Designing a minibinder against a winged helix-turn-helix protein

The target is a winged helix-turn-helix DNA-binding domain protein from Schitoviridae. Its binding site is made mostly of strands and loops, with a small contribution from helices.

Target sequence: MSVPNKIKALIEECGEVRVPTIRKHFPDLNQNTIRTALWRMTCDGMIKRAGYGLYSLNDGKRGYETYYHEVLAQLESGKPVYLDELVKLTRSTRSKVASRITYMRSLGIPIYSLGTNEECRYLLFEDE

Starting binder, 89 residues long: SEAARRAALQAEAEEALRKVVRQMAEAKGEEPTDVDPAKLTEAEKEELLEKAKGVKINNPDITLGGKPQPARTQVKLLLAILAWLKEQQ

Predicted complex (target, then binder):
């Protein structure tokens, strides 16, 4: 059974689960493997992030992960997107968008920067 | 305006690609090669990607969290941007 399906089954069993509980249940999985799987399952709609480090089955209600998913959704077409466009489209601030991108990069999501400062653009690009 | 931003992105991506190709030639000790990104055939794009394998370039315009990226990654990414812009026409 795949890592995402194993984690989803645990969430189904528990209803809601925190990341430390997921780590205890799968001690052989790297922390980044678990974090990346949770992020991708959240983006795919398989699960919902209900709060900081807290995951549940997707019940169709807006959750905490919507905040990160909105930024990722703007990048998923492969379209290079200016920082101010991301700010407008997510109804956020420049610093919050920058923090979201830094966090997603820490998860291994390949969000490239093109240019600097006011002309900086972001691009989701899978290089292989 | 959106049209102005697309034109600026196109010009920047084309110039960045020309820079990467010139830096690739310099890294190999070859004469600088000029490319016209608007006229590249698919065979020429594949040739650029093959030439870019294993090439490291200095002061690249494209980064991942502040880290410079290899020439092949930059060529792939720039070609993808230009292809996306062409689809928007």
């Amino acid at each position: 059974m795949s890592v995402p399906n194993k984690i989803k089954a645990l969430i189904e069993e528990c209803g809601e689960v925190r990341v430390p509980t997921i780590r205890k249940h799968f001690p052989d999985l790297n922390q980044n493997t678990i974090r990346t799987a949770l992020w991708r399952m959240t983006c795919d709609g398989m699960i919902k992030r209900a709060g900081y480090g807290l995951y549940s089955l997707n019940d169709g209600k807006r959750g905490y992960e919507t905040y990160y998913h909105e930024v990722l959704a703007q990048l998923e077409s492969g379209k290079p997107v200016y920082l101010d466009e991301l700010v407008k489209l997510t109804r956020s601030t420049r610093s919050k968008v920058a923090s979201r991108i830094t966090y997603m990069r820490s998860l291994g999501i390949p969000i490239y920067s093109l240019g600097t400062n006011e002309e900086c653009r972001y691009l989701l690009f899978e290089d292989e | 305006s959106e049209a102005a931003r697309r034109a600026a992105l196109q010009a920047e991506a084309e110039e960045a690609l020309r820079k990467v190709v010139r830096q690739m030639a310099e890294a190999k000790g070859e004469e600088p090669t000029d490319v016209d990104p608007a006229k590249l055939t698919e065979a020429e794009k594949e040739e650029l990607l093959e030439k870019a394998k294993g090439v490291k370039i200095n002061n690249p315009d494209i980064t991942l969290g502040g880290k410079p990226q290899p020439a092949r990654t930059q060529v792939k990414l720039l070609l993808a941007i230009l292809a996306w812009l062409k689809e928007q026409q």

All structures and binding outcomes described here come from computation, and none has been measured. The binder meets the site with helix 1, helix 3 and a loop that forms backbone hydrogen bonds with target S113 and G115. Each round edits the parent, meaning the best binder so far.

What happens when the starting binder takes L64V in the loop and L77F in helix 3? The pair is predicted to be harmless but no improvement, so the parent stays. V64 keeps target Y112 while trading P110 and I111 for R105. F77 keeps leucine's contacts with target Y112, L123 and F125 and adds L114, but binder I81 loses target P80 and L123. The gains and losses may cancel.

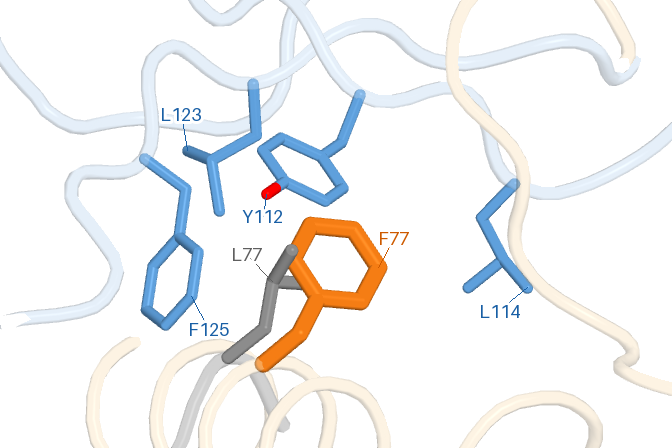
L77F with target Y112, L114, L123 and F125; in close-ups, the old side chain is gray, the new one orange and target residues blue. The close-ups each come from a single predicted structure, whose polar contacts are dashed; the text goes by what most predictions agree on, which may be fewer bonds.

How does E12S in helix 1 fare? Predicted binding is about the same, and the edit is dropped. Glutamate forms a salt bridge with target R121, whereas serine finds no lasting partner. Binder R5 and I62 also shed contacts. The bridge therefore seems dispensable.

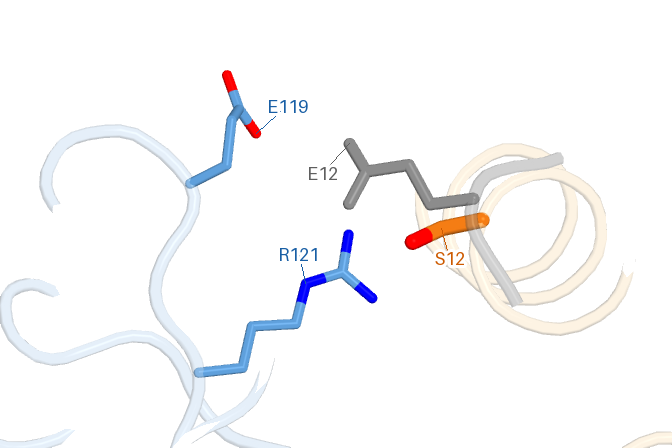
E12S with target E119 and R121.

What does I81D do in helix 3? It is predicted to destabilize the complex and is discarded. Isoleucine rests against target P80 and L123, a nonpolar patch where burying a charge is probably costly. The edited binder cannot be placed reliably, so its contacts are unknown.

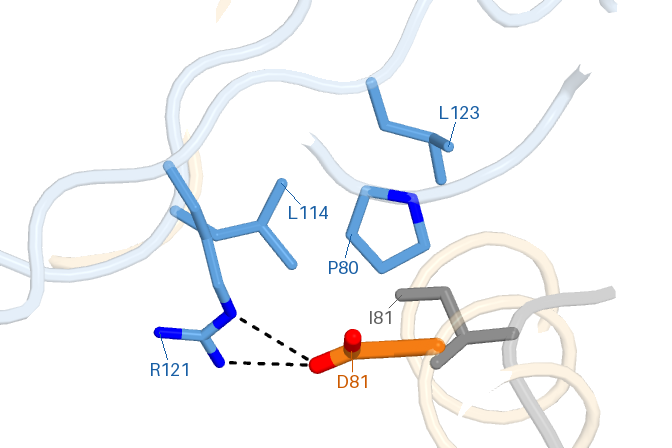
I81D with target P80, L114, R121 and L123.

What comes of combining E12F with A80I in helix 3? Together they are predicted to boost binding, and this design becomes the parent. Position 12 exchanges its salt bridge to target R121 for packing against L114. I80 settles against target F125, which alanine only grazes. Both edits plausibly bury more nonpolar surface, though neither can be credited alone.

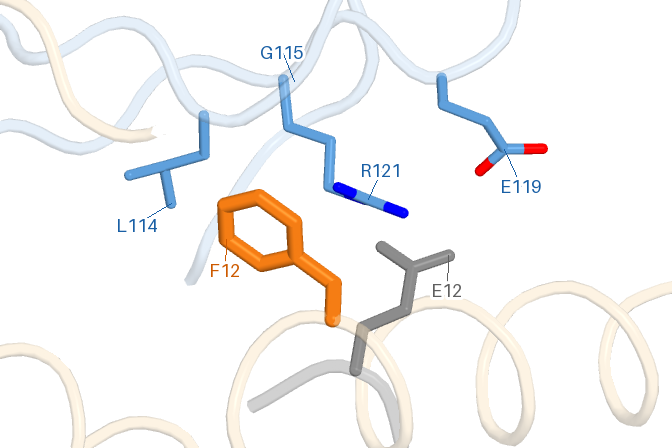
E12F with target L114, G115, E119 and R121.

How does the loop respond to L64T? The edit is predicted to be neutral and is not kept. Leucine lies against target R105, P110 and Y112. Threonine retains Y112 and forms hydrogen bonds with target R105 and the I111 backbone, while binder T63 gains a backbone hydrogen bond to R105. Polar bonds appear to make up for lost packing.

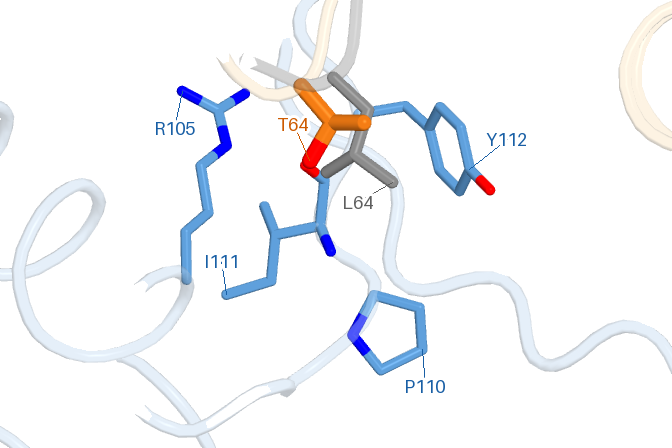
L64T with target R105, P110, I111 and Y112.

What about F12P together with I81M? This round is predicted to be very harmful, and the parent stands. In the parent, F12 touches target L114, and I81 touches target P80 and L123; the variant yields no trustworthy arrangement to compare. Proline may disrupt helix 1, but methionine could share the blame.

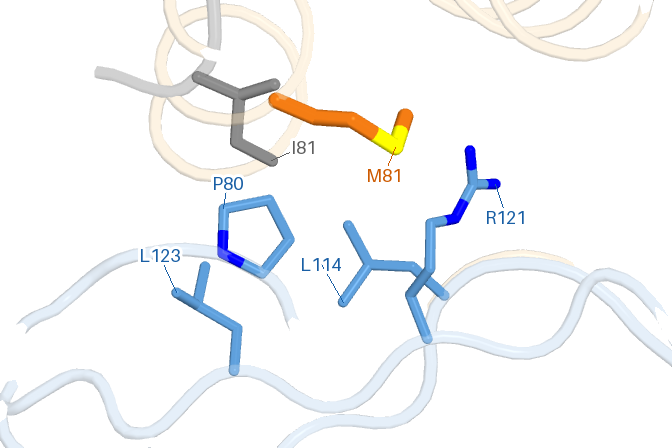
I81M with target P80, L114, R121 and L123.

Where does L9E in helix 1 leave the design? Binding is predicted to hold level, so leucine stays. Both side chains touch target P80, and glutamate replaces packing against target R121 with a salt bridge. Arginine has a nonpolar stem and a charged tip, which may explain why either partner serves.

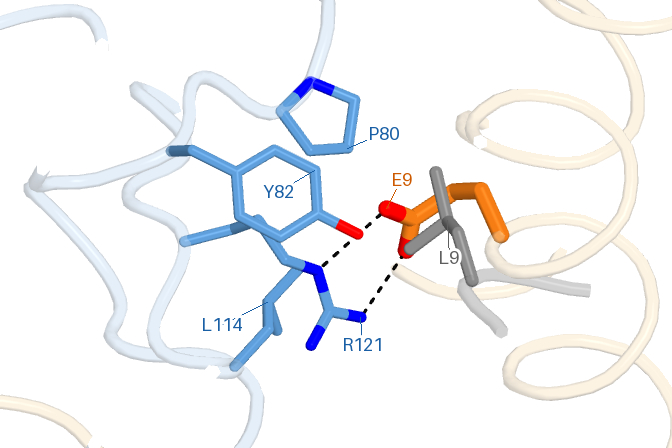
L9E with target P80, Y82, L114 and R121.

What is the effect of F12M alone? It is predicted to diminish binding, and F12 remains. Methionine only brushes target L114, where phenylalanine makes steady contact. Elsewhere, binder I81 loses target P80, although binder R5 regains a salt bridge to target D84. A flat, rigid ring seems to cover this surface better than a flexible chain.

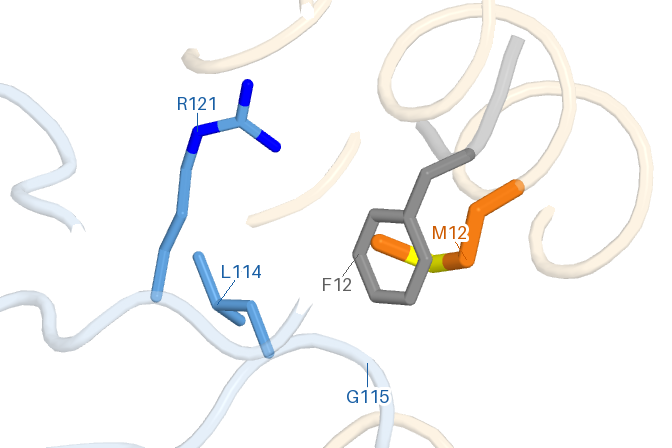
F12M with target L114, G115 and R121.

How do F12I and the loop edit I62M perform together? They are predicted to destabilize the complex greatly, and neither is kept. Both positions still touch target L114, with I12 adding target E119 and M62 adding target Y112. Binder R5 loses a backbone hydrogen bond to target Y82, but the contacts do not readily explain so large a drop.

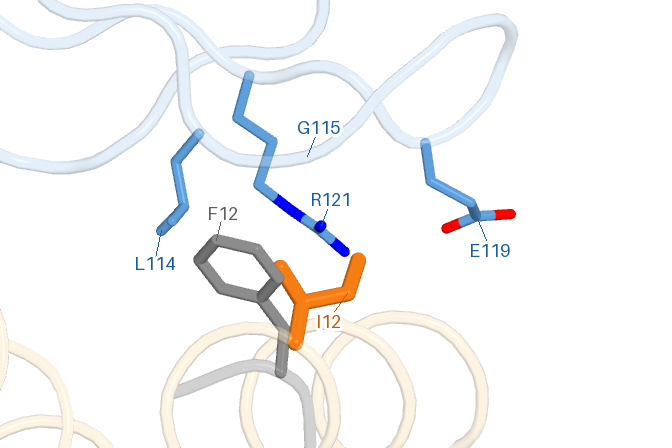
F12I with target L114, G115, E119 and R121.

What if the same positions take F12Y and I62T? The prediction is that the pair is harmless, with no gain to displace the parent. Both new residues preserve contact with target L114. Tyrosine also lies against target G115 and hydrogen-bonds to its backbone. Keeping an aromatic ring may be what makes this substitution tolerable.

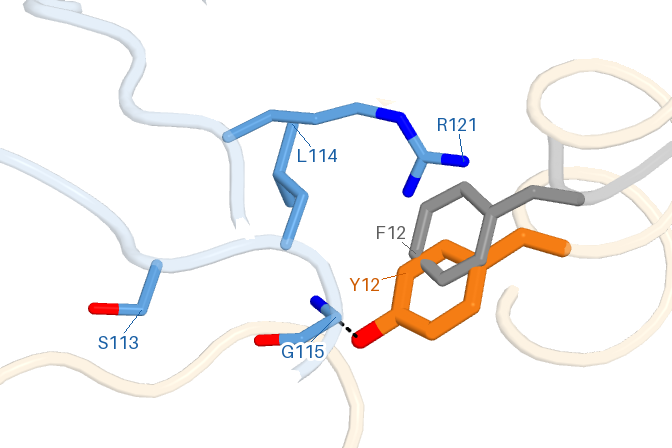
F12Y with target S113, L114, G115 and R121.

What follows from A8G in helix 1 and L77I in helix 3? The combination is predicted to stabilize the complex, and both edits pass into a new parent. Position 8 only skims the target before and after, and I77 meets the same target Y112, L123 and F125 as leucine. Elsewhere, binder R5, F12 and L64 gain packing against target E85, R121 and I111, respectively. The binder may sit more snugly, though which edit is responsible is unclear.

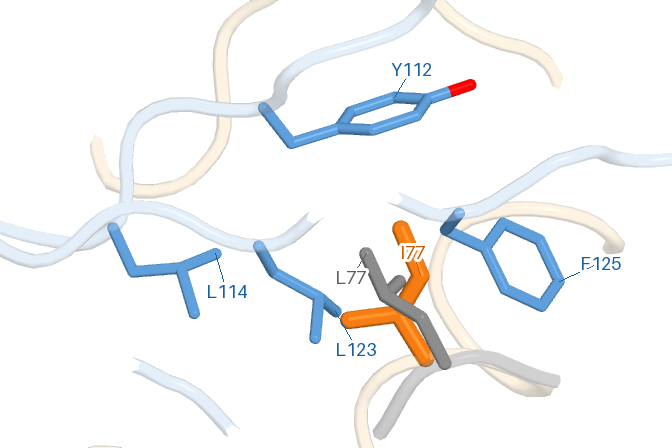
L77I with target Y112, L114, L123 and F125.

How does F12L fare alongside W84L in helix 3? These edits are predicted to be harmful and are set aside. F12 now spans target L114, G115 and R121, of which leucine reaches only L114. W84 touches target K79 and P80, while L84 holds only K79. Reduced coverage at either position could account for the decline.

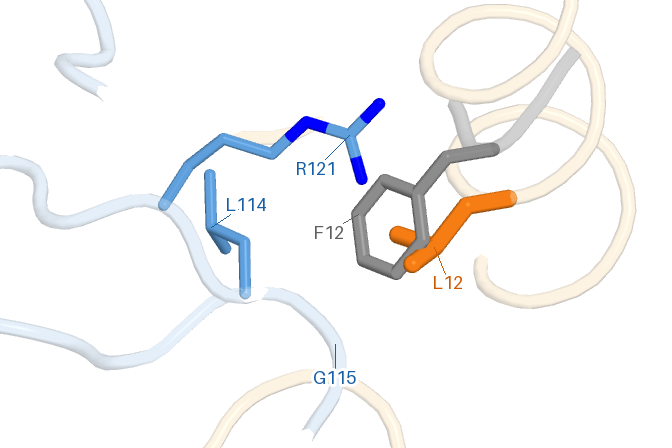
F12L with target L114, G115 and R121.

What happens when helix 3 takes I77V and I81F? The pair is predicted to diminish binding sharply, leaving the parent in place. V77 retains target Y112, L123 and F125, and F81 extends beyond isoleucine's contact with target P80 to L114, R121 and L123. Meanwhile, binder R5 loses target E85 and its backbone hydrogen bond to Y82, pairing with target D84 instead. The ring may nudge helix 1 aside, or valine may fill its space poorly.

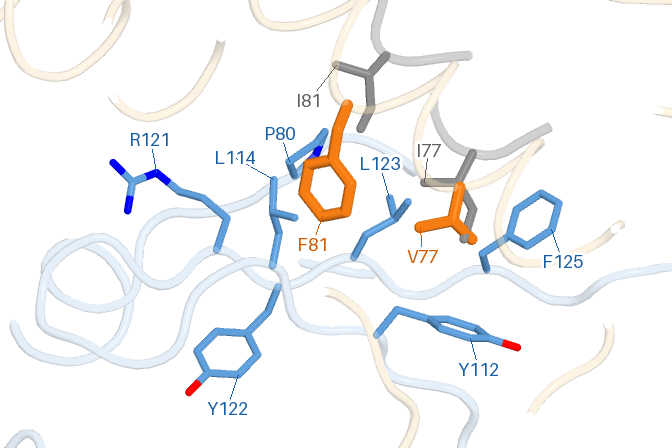
I77V and I81F with target P80, Y112, L114, R121, Y122, L123 and F125.

What does A16Q in helix 1 do? It is predicted to be helpful and joins the parent. Neither alanine nor glutamine makes lasting contact with the target, so the contacts offer no explanation. An indirect effect on the binder's own structure is possible.

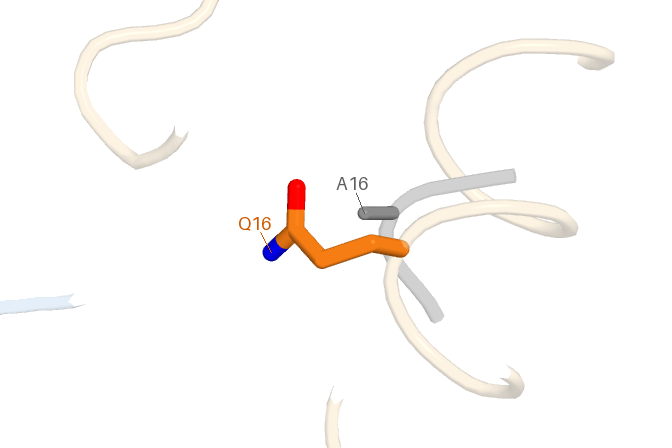
A16Q, with no target residue near enough to draw.

What is the result of T63M in the loop with I77T? The edits are predicted to destabilize the complex severely and are rejected. Position 63 keeps its backbone pairing with target S113. T77 only grazes target L114, L123 and F125, whereas isoleucine sits against Y112, L123 and F125, and binder T73 lets go of target D127. A small polar residue on this hydrophobic patch is the likelier cause, although it is not tested alone.

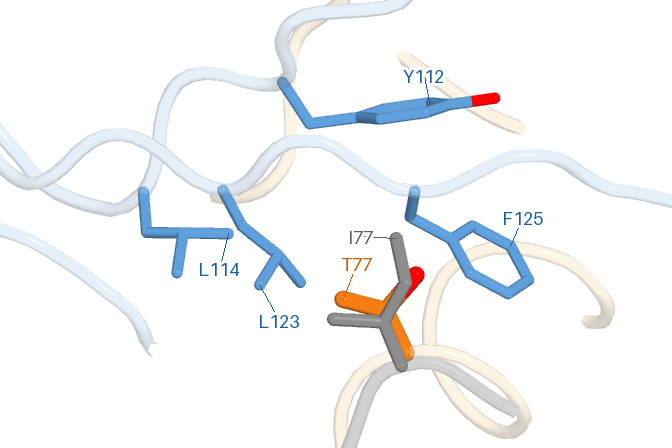
I77T with target Y112, L114, L123 and F125.

How does F12Y fare when paired with W84V? This combination is predicted to be very harmful, and the parent is retained. Y12 keeps phenylalanine's contacts with target L114, G115 and R121 and adds a hydrogen bond to the G115 backbone. Valine loses tryptophan's contact with target K79 and finds no replacement. Since tyrosine is tolerated in an earlier round, suspicion falls on W84V, though that round has a different parent and companion edit.

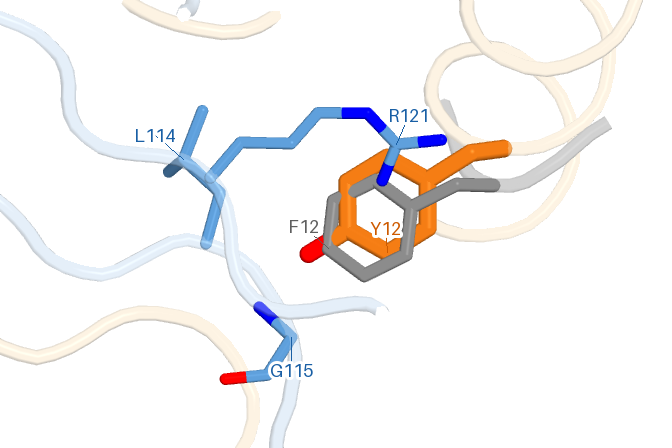
F12Y with target L114, G115 and R121.

The best design overall carries A8G, E12F, A16Q, L77I and A80I. It is predicted to bind far better than the starting binder, and its interface is modelled with confidence.

Final sequence: SEAARRAGLQAFAEEQLRKVVRQMAEAKGEEPTDVDPAKLTEAEKEELLEKAKGVKINNPDITLGGKPQPARTQVKILLIILAWLKEQQ

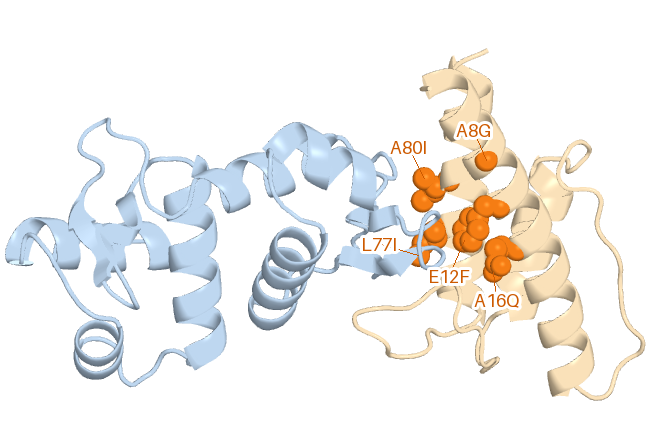
The final complex, with the target pale blue, the binder pale orange and side chains that differ from the start as orange spheres.

Against this target, the predictions favor well-fitted nonpolar packing beside a loop whose D61 and T63 backbones pair with target G115 and S113. They favor an aromatic ring at binder position 12, over target L114, G115 and R121. On helix 3, the preferred design places isoleucine at 77 against target Y112, L123 and F125, at 80 against F125 and at 81 against P80, with a large tryptophan at 84 reaching target K79. Binder R5 and K76 add salt bridges to target E85 and D127, and glutamine is favored at 16 for reasons unknown. Binder positions 9 and 64 accept either leucine or a suitably paired polar residue.

The predictions argue against aspartate at 81 and against giving up the ring at 12. Less certainly, because the evidence comes from paired edits, they disfavor smaller side chains at 77 or 84 and longer or bulkier ones at 81. Additional contacts alone do not ensure better predicted binding.